The binder covers a largely helical, nonpolar surface of the Tn3 family transposase ISPsy30, from an unclassified Pseudomonas. The sequence shown may be a single domain of that protein, and the binder is a nanobody, numbered sequentially along its chain.

Target: MSNKNKLLTVFSDAEQEALYGLPDFDDAQRLEYLALTESELAFASSRPSLQAQVYCVLQIGYFKAKHAFFRFDWHEVEDDCAFVLSRYFHGEAFERKAITKHEHYSQRGQIAELFGYRSWAASFLPQLAQQAEQIVRRDVMPGFVAAELIVWLSEHKIIRPGHTTLQEPGQ

Starting nanobody: EVQLVESGGGLVQPGGSLRLSCVGSGRTFSNDILGWYRQAPGQEPEFLARIFVSGTTNYADSVKGRFTISRDLAKSTVYLQMDYLKPEDTAVYYCNALILDILGSAWGQGTQVTVSS

This is the structural model for those sequences.
Amino acid sequence: MSNKNKLLTVFSDAEQEALYGLPDFDDAQRLEYLALTESELAFASSRPSLQAQVYCVLQIGYFKAKHAFFRFDWHEVEDDCAFVLSRYFHGEAFERKAITKHEHYSQRGQIAELFGYRSWAASFLPQLAQQAEQIVRRDVMPGFVAAELIVWLSEHKIIRPGHTTLQEPGQ
Amino acid sequence: EVQLVESGGGLVQPGGSLRLSCVGSGRTFSNDILGWYRQAPGQEPEFLARIFVSGTTNYADSVKGRFTISRDLAKSTVYLQMDYLKPEDTAVYYCNALILDILGSAWGQGTQVTVSS
Repeated sequence: MSNKNKLLTVFSDAEQEALYGLPDFDDAQRLEYLALTESELAFASSRPSLQAQVYCVLQIGYFKAKHAFFRFDWHEVEDDCAFVLSRYFHGEAFERKAITKHEHYSQRGQIAELFGYRSWAASFLPQLAQQAEQIVRRDVMPGFVAAELIVWLSEHKIIRPGHTTLQEPGQ
Repeated sequence: EVQLVESGGGLVQPGGSLRLSCVGSGRTFSNDILGWYRQAPGQEPEFLARIFVSGTTNYADSVKGRFTISRDLAKSTVYLQMDYLKPEDTAVYYCNALILDILGSAWGQGTQVTVSS
């Protein structure tokens, strides 16, 4: 069986997990990434419900760790959630329903702004194309080019594009 | 679903020429970096040629002057013209599209090129 039939794979499974997988924090990582500054806590506390506030703290922590945003079920983040409730919300409980799309996108936009990041947009494509031409001096395999472009995006505080499956109109 | 399909391979005598084609179904290549690679049995893949979004090209030293990459964006096709073929050019040839707006790529299934008398 040929590896060439594995579409859209420039990264190993481990690399894809590191870049795009939901964080799996241990206790030390919770202390590091889920420790909020005053401005971060003020933003999270302004959310309209305890559920939205906990979601926001988690997204801030996950953004600190991977500079990306995640959708998740509450059962996937039980230990992180328990840590956040204990640390910031007096151990209170909330109804474990999915966050609304409106709240999710509102948080994403404001968290990116809080950290000085710009969301990915097609308007960045000319700069990426130019940067890819400069990379040619070294390793020329597609995986190397992609890895170098991720570094460039991070240095310029641009949230990397999602690893969306390539879906064409008419699927 | 995006697929890349190579064609144009075959058996050719040393000094001969072949033109490989790679057609992308369901995709325009306007924001993709397109390239050709080859792999002989038991060896690592070798980069041959690349055409950037700008149309600028880049070639491996081993094929510079003998191979030419080009594209036809209207036909969603990238080409590799191979001249002055040598027995050491014998390999499976693959096209690749590096898709910048998702930082991912697609590979074709490959086409065999055999240079033998």

At the start, the nanobody's CDR1 and CDR2 loops meet the target between Leu125 and Val140, its framework touches target Met141 and Pro142, and CDR3 reaches target Val145, Leu149 and Pro161. All structures and binding effects here are model predictions, and experiments might show otherwise. Each trial mutates the working design, the best so far.

## Trial 1

Does L100F render the binder less effective at binding the target?

Result: Yes, it is predicted to be less effective. Leu100 in CDR3 rests on target Leu128 and Ala129. The larger phenylalanine also reaches target Leu125, Ala132 and Leu149, but binder Asp101 and Leu103 lose target Leu125 and Ile150, respectively. Other contacts form elsewhere, so the decline has no clear explanation.

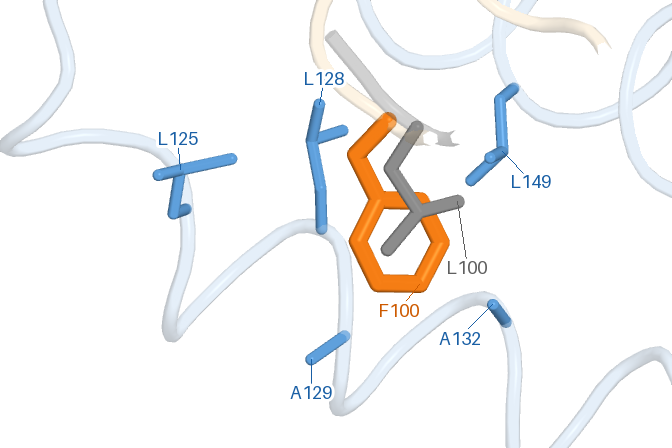
L100F beside target Leu128, Ala129 and Leu149, with the old side chain gray, the new one orange and target residues blue. Each close-up shows one of several predicted models, with close polar atoms joined by dashes; the description keeps to bonds found in a majority of the models.

## Trial 2

Does R27H/I33M improve binding, or is it a liability?

Result: It improves predicted binding and is carried forward. Both mutations lie in CDR1, where neither Arg27 nor His27 keeps steady contact with the target. Ile33 only grazes target Ala132, whereas the longer, flexible methionine reaches target Val136 and Val145 as the binder resettles. That nonpolar fit is a plausible cause, though it is not tested alone.

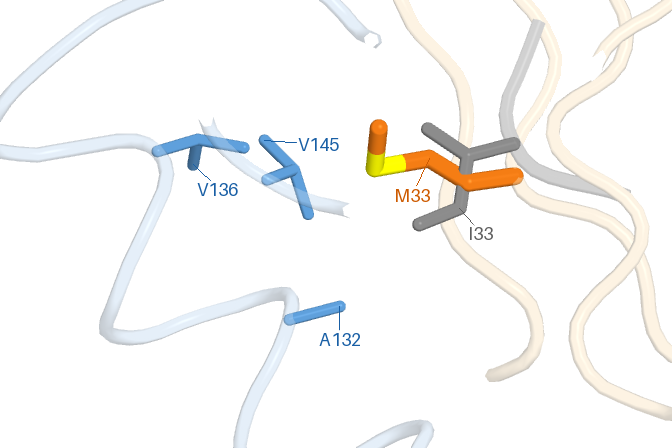
I33M with target Ala132, Val136 and Val145.

## Trial 3

If we introduced L98P/I102W, should we expect the binder to improve?

Result: No, expect a steep decline. In CDR3, Pro98 keeps leucine's contact with target Val145. Ile102 merely brushes target Pro161 and Gly162, while tryptophan lies against target Phe11, Ile150, Leu153 and Pro161. However, the binder moves and its Ser54 loses a hydrogen bond to target Glu133. Proline's rigidity or tryptophan's bulk may distort the loop.

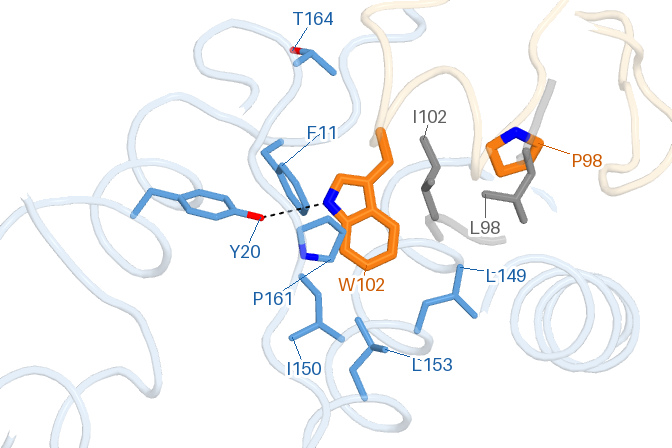
L98P/I102W near target Phe11, Ile150, Leu153 and Pro161, with the old binder overlaid on the new pose.

## Trial 4

Does S54G reduce the binder's predicted affinity for the target?

Result: Yes, the model says it does. Ser54 in CDR2 hydrogen-bonds to target Glu133. Glycine makes no lasting contact, and the binder slips a little. This lone mutation suggests that a hydroxyl facing the carboxylate helps position the loop.

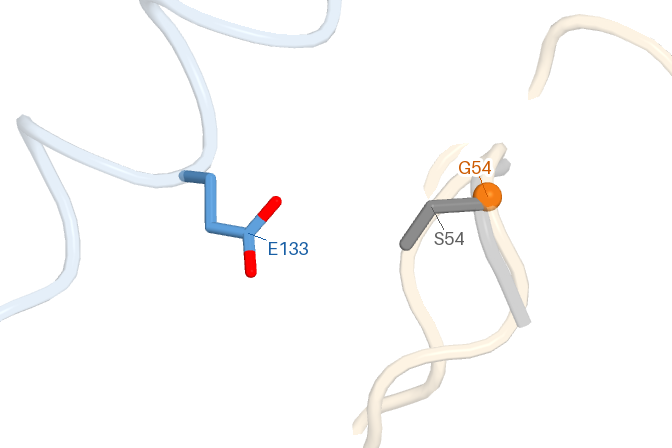
S54G with target Glu133.

## Trial 5

Does G104R render the binder less effective at binding the target?

Result: No, it is predicted to be more effective, and Arg104 joins the working design. Gly104 in CDR3 has no stable contact, while arginine hydrogen-bonds to target Gln16 and lies against target Tyr20. The binder adjusts, and the backbone of its Leu103 also bonds to that tyrosine. A long side chain with a polar tip seems to suit this aromatic and polar patch.

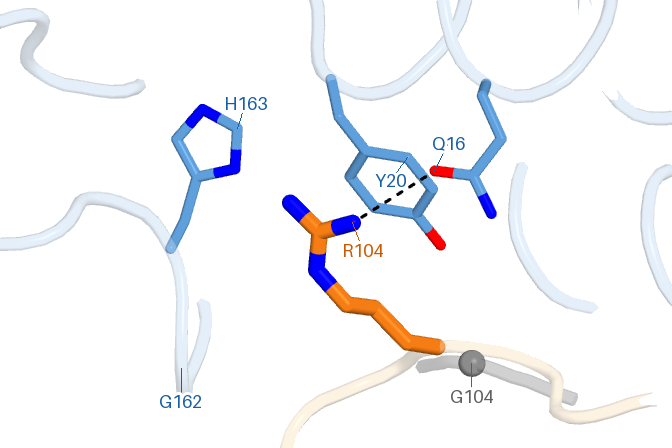
G104R with target Gln16 and Tyr20.

## Trial 6

Does F52R/L103V improve binding, or is it a liability?

Result: It is a predicted liability. Phe52 in CDR2 covers target Glu133 and Val136, and Leu103 in CDR3 sits among target Leu149, Ile150 and Pro161. The variant docks differently, with Arg52 forming a salt bridge to target Glu15 and Val103 meeting target Lys66, Ile150 and Val151. Adding charge at one nonpolar contact while shrinking another probably undermines the earlier arrangement.

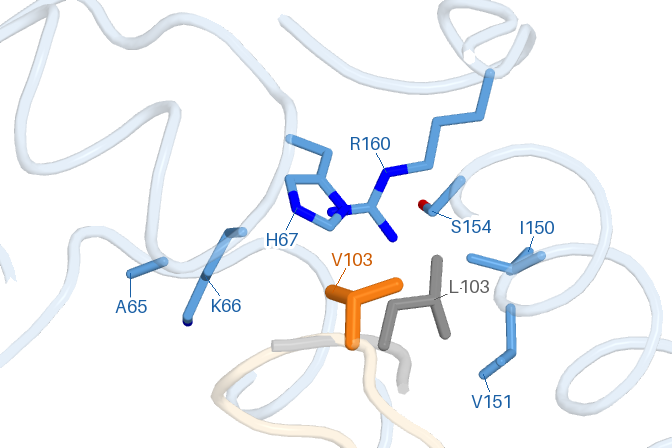
L103V near target Lys66, Ile150 and Val151, with the old binder overlaid on the new pose.

## Trial 7

If we introduced T56V/N58S/L98T, should we expect the binder to improve?

Result: No, expect a large decline. Thr56 and Asn58 in CDR2 only skim the target, while Leu98 rests on target Val145. The binder adopts another orientation, in which Val56 has no steady partner, Ser58 meets target Met141 and Thr98 hydrogen-bonds to target Glu148. Losing the nonpolar leucine may matter most, but the effects cannot be separated.

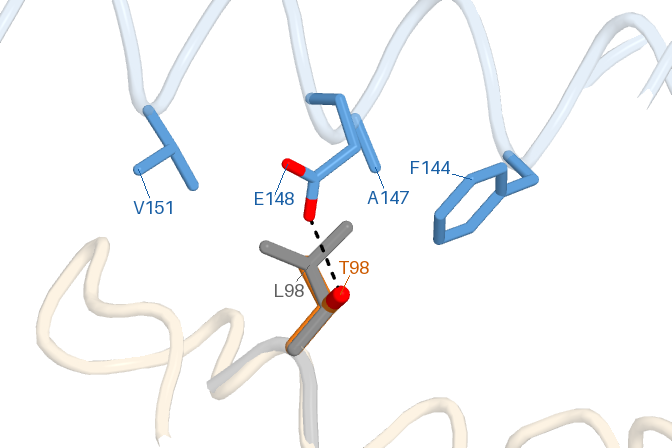
L98T near target Phe144 and Glu148, with the old binder overlaid on the new pose.

## Trial 8

Does N58G/N96S/L103D reduce the binder's predicted affinity for the target?

Result: Yes, the computed drop is severe. Beforehand, Asn58 grazes target Val136 and Arg138, Asn96 in CDR3 touches target Pro142, and Leu103 occupies its nonpolar pocket. The variant cannot be placed reliably, so its contacts are unknown. Aspartate is the chief suspect, since burying a charge beside target Leu149 and Ile150 should be costly.

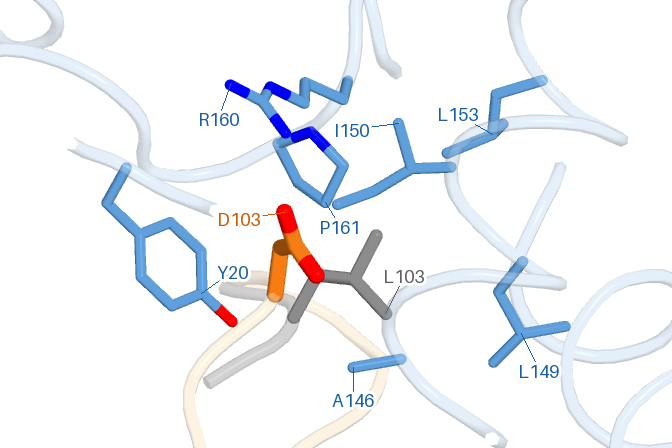
L103D near target Leu149, Ile150 and Pro161, with the variant overlaid on the earlier design's pose.

## Trial 9

Does V53N/T56H render the binder less effective at binding the target?

Result: Yes, it is predicted to be far less effective. In CDR2, Val53 leans on target Ala129 and Thr56 brushes target Glu133. Again, no trustworthy placement emerges. Polar asparagine may be a poor partner for alanine's methyl group, or histidine may crowd the loop.

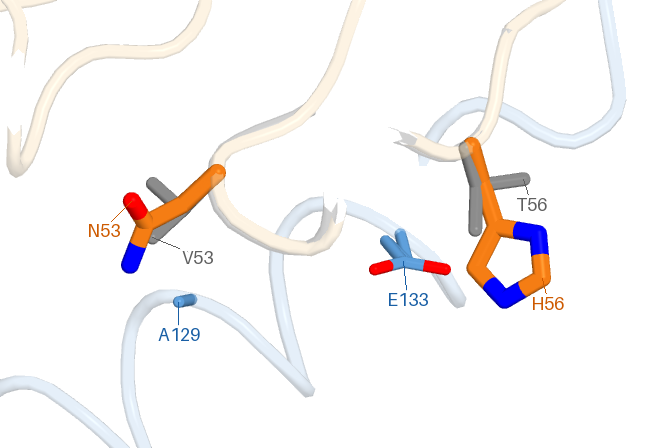
V53N/T56H near target Ala129 and Glu133, with the variant overlaid on the earlier design's pose.

## Trial 10

Does M33V/V53L/N96D improve binding, or is it a liability?

Result: The model makes it a liability. Val33 gives up methionine's contacts with target Val136 and Val145 and only grazes target Ala132, much as isoleucine does at the start. Leu53 retains target Ala129, while Asp96 loosens asparagine's contact with target Pro142. Shorter reach at 33 and charge at 96 could both contribute.

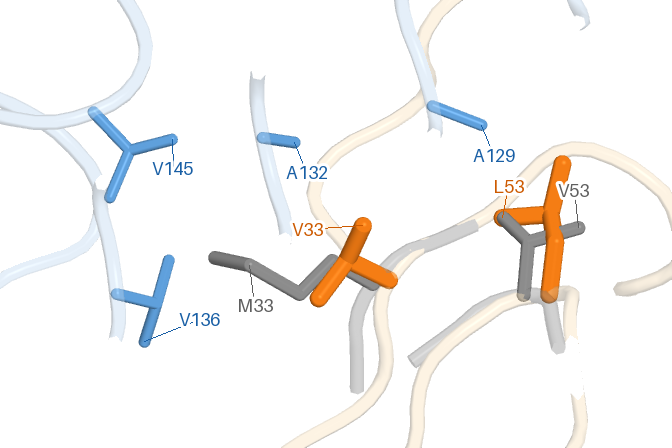
M33V/V53L with target Ala129, Ala132, Val136 and Val145.

## Trial 11

If we introduced R50L/N96W/S105Y, should we expect the binder to improve?

Result: Yes, improvement is expected, and all three mutations are kept. In CDR2, Leu50 still touches target Val136 and trades arginine's hydrogen bond to the target Val140 backbone for nonpolar contact. Trp96, like asparagine, meets target Pro142, now with a broad ring.

The biggest contact change is at 105 in CDR3. Serine only skims target Gln16 and Pro142, whereas tyrosine fits among target Glu15, Gln16, Tyr20, Pro142, Gly143 and Ala146. It hydrogen-bonds to target Glu15 and, through the backbone, to target Gln16. A ring with a polar tip plausibly suits this mixed site, although the three mutations share the credit.

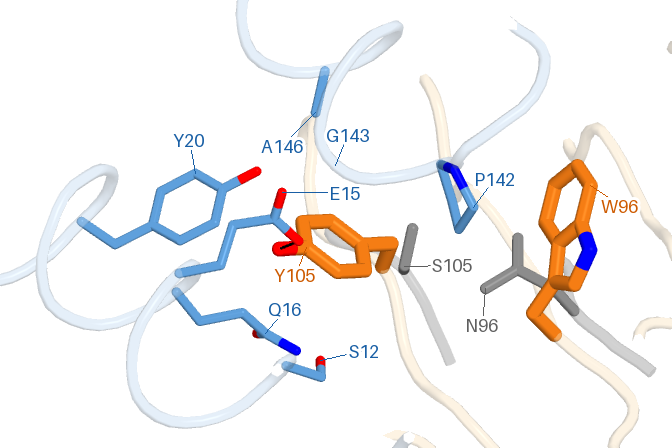
N96W/S105Y with target Glu15, Gln16, Tyr20 and Pro142.

## Trial 12

Does L103F reduce the binder's predicted affinity for the target?

Result: Yes, the computed affinity falls sharply. Phenylalanine keeps target Leu149 and Pro161 and adds target Leu128 and Leu153, but loses target Ile150 and the backbone hydrogen bond to target Tyr20. The binder moves, and its framework Pro45 and Tyr94 leave target Leu8. The pocket appears to select for shape as well as hydrophobicity.

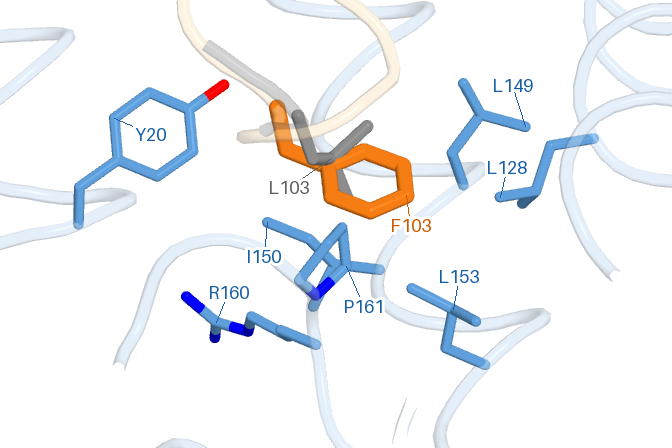
L103F with target Tyr20, Leu149, Ile150, Leu153 and Pro161.

## Trial 13

Does I102W/R104V render the binder less effective at binding the target?

Result: Yes, it is modelled as less effective. Trp102 touches target Gly162 as isoleucine does, and Val104 keeps arginine's contact with target Tyr20. These local contacts do not explain the decline, though binder Pro45 and Tyr94 again lose target Leu8.

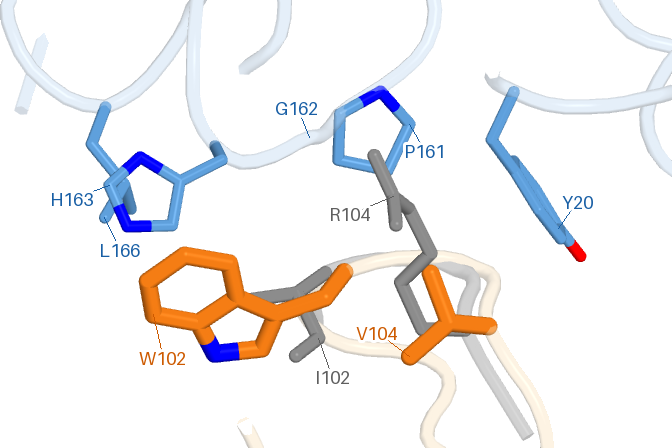
I102W/R104V with target Tyr20, Pro161 and Gly162.

## Trial 14

Does S54A/L100I/Y105Q improve binding, or is it a liability?

Result: It is predicted to be a major liability. Ala54 cannot make serine's hydrogen bond to target Glu133. Gln105 loses tyrosine's bonds to target Glu15 and Gln16 and only skims the surrounding site. Ile100 keeps leucine's partners and adds target Leu125, so the losses at 54 and 105 are the likelier causes.

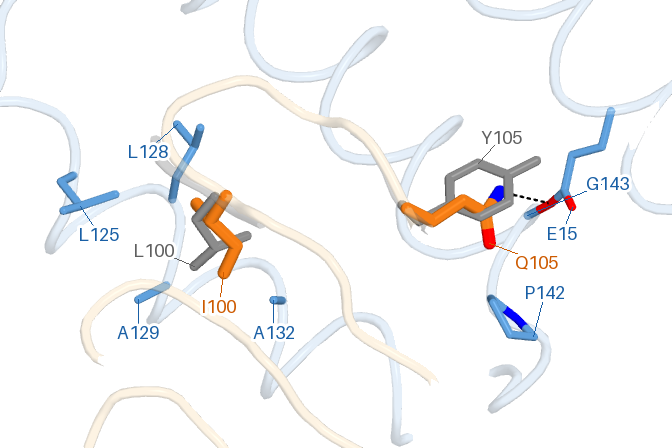
L100I/Y105Q with target Glu15, Leu125, Leu128 and Pro142.

## Trial 15

If we introduced L50F/I102V/L103I, should we expect the binder to improve?

Result: No, expect a decline. Phe50 keeps target Val136 and Val140, while the shorter Val102 loosens its contact with target Gly162. Ile103 preserves the backbone bond to target Tyr20 but exchanges target Ile150 for Leu128, Ala146 and Leu153. Binder Pro45 also loses target Leu8. Together, even these conservative mutations seem to disturb the fit.

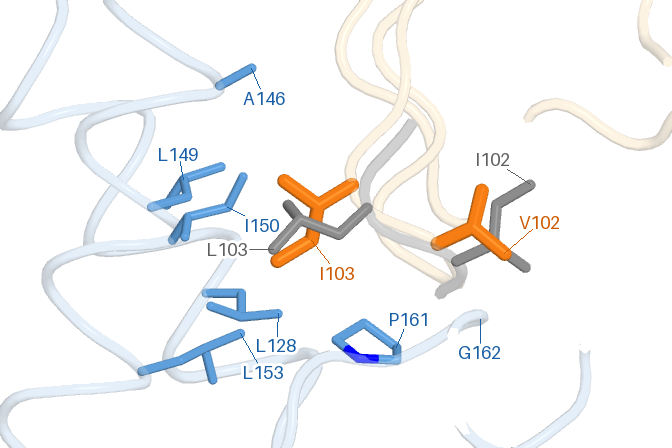
I102V/L103I with target Leu149, Ile150, Leu153 and Gly162.

## Trial 16

Does L100F reduce the predicted affinity of the present working design?

Result: No, the prediction stays about the same, and Leu100 remains. Phenylalanine keeps target Leu128 and Ala129 and adds target Ala132 and Leu149, while binder Tyr37 and Asp101 lose target Val140 and Leu125, respectively. Compared with Trial 1, this shows that a mutation's effect can depend on the rest of the binder.

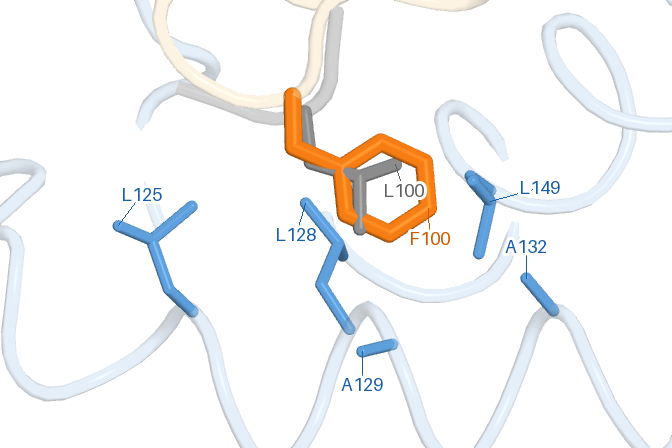
L100F with target Leu128, Ala129, Ala132 and Leu149.

## What the predictions favor

The best design comes from Trial 11 and carries R27H/I33M/R50L/N96W/G104R/S105Y. Its interface is modelled with confidence, and it is predicted to bind far better than the starting nanobody.

Final nanobody: EVQLVESGGGLVQPGGSLRLSCVGSGHTFSNDMLGWYRQAPGQEPEFLALIFVSGTTNYADSVKGRFTISRDLAKSTVYLQMDYLKPEDTAVYYCWALILDILRYAWGQGTQVTVSS

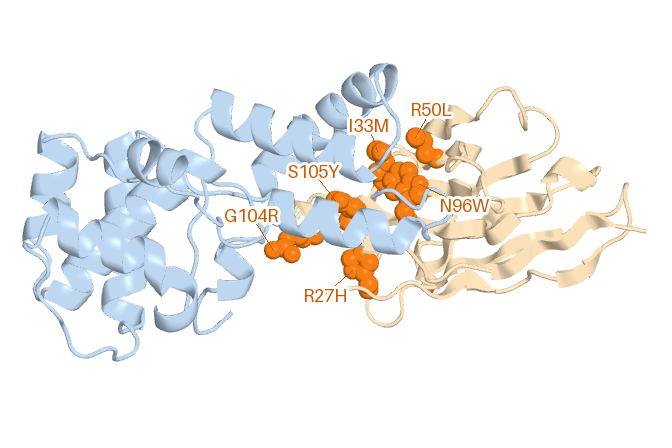
The whole final complex, with the target pale blue, the binder pale orange and side chains that differ from the start as orange spheres.

The predictions favor well-fitted nonpolar side chains over the target's central surface: binder Met33 against target Val136 and Val145, Leu50 against target Val136 and Val140, and Trp96 against target Pro142. Binder Phe52, Val53, Leu98 and Leu100 extend that cover, though most of these preferences rest on combined mutations. At binder position 103, leucine is favored for the pocket formed by target Leu149, Ile150 and Pro161, since every variant replacing it fares worse.

Around that core, the predictions favor a small hydroxyl at binder position 54 for target Glu133, a long arginine at 104 beside target Tyr20, and a tyrosine at 105 that fills its site and bonds to target Glu15. They argue against removing those hydroxyls, putting polar or charged groups in place of nonpolar contacts, and adding bulk at 100, 102 or 103 merely to touch more of the target.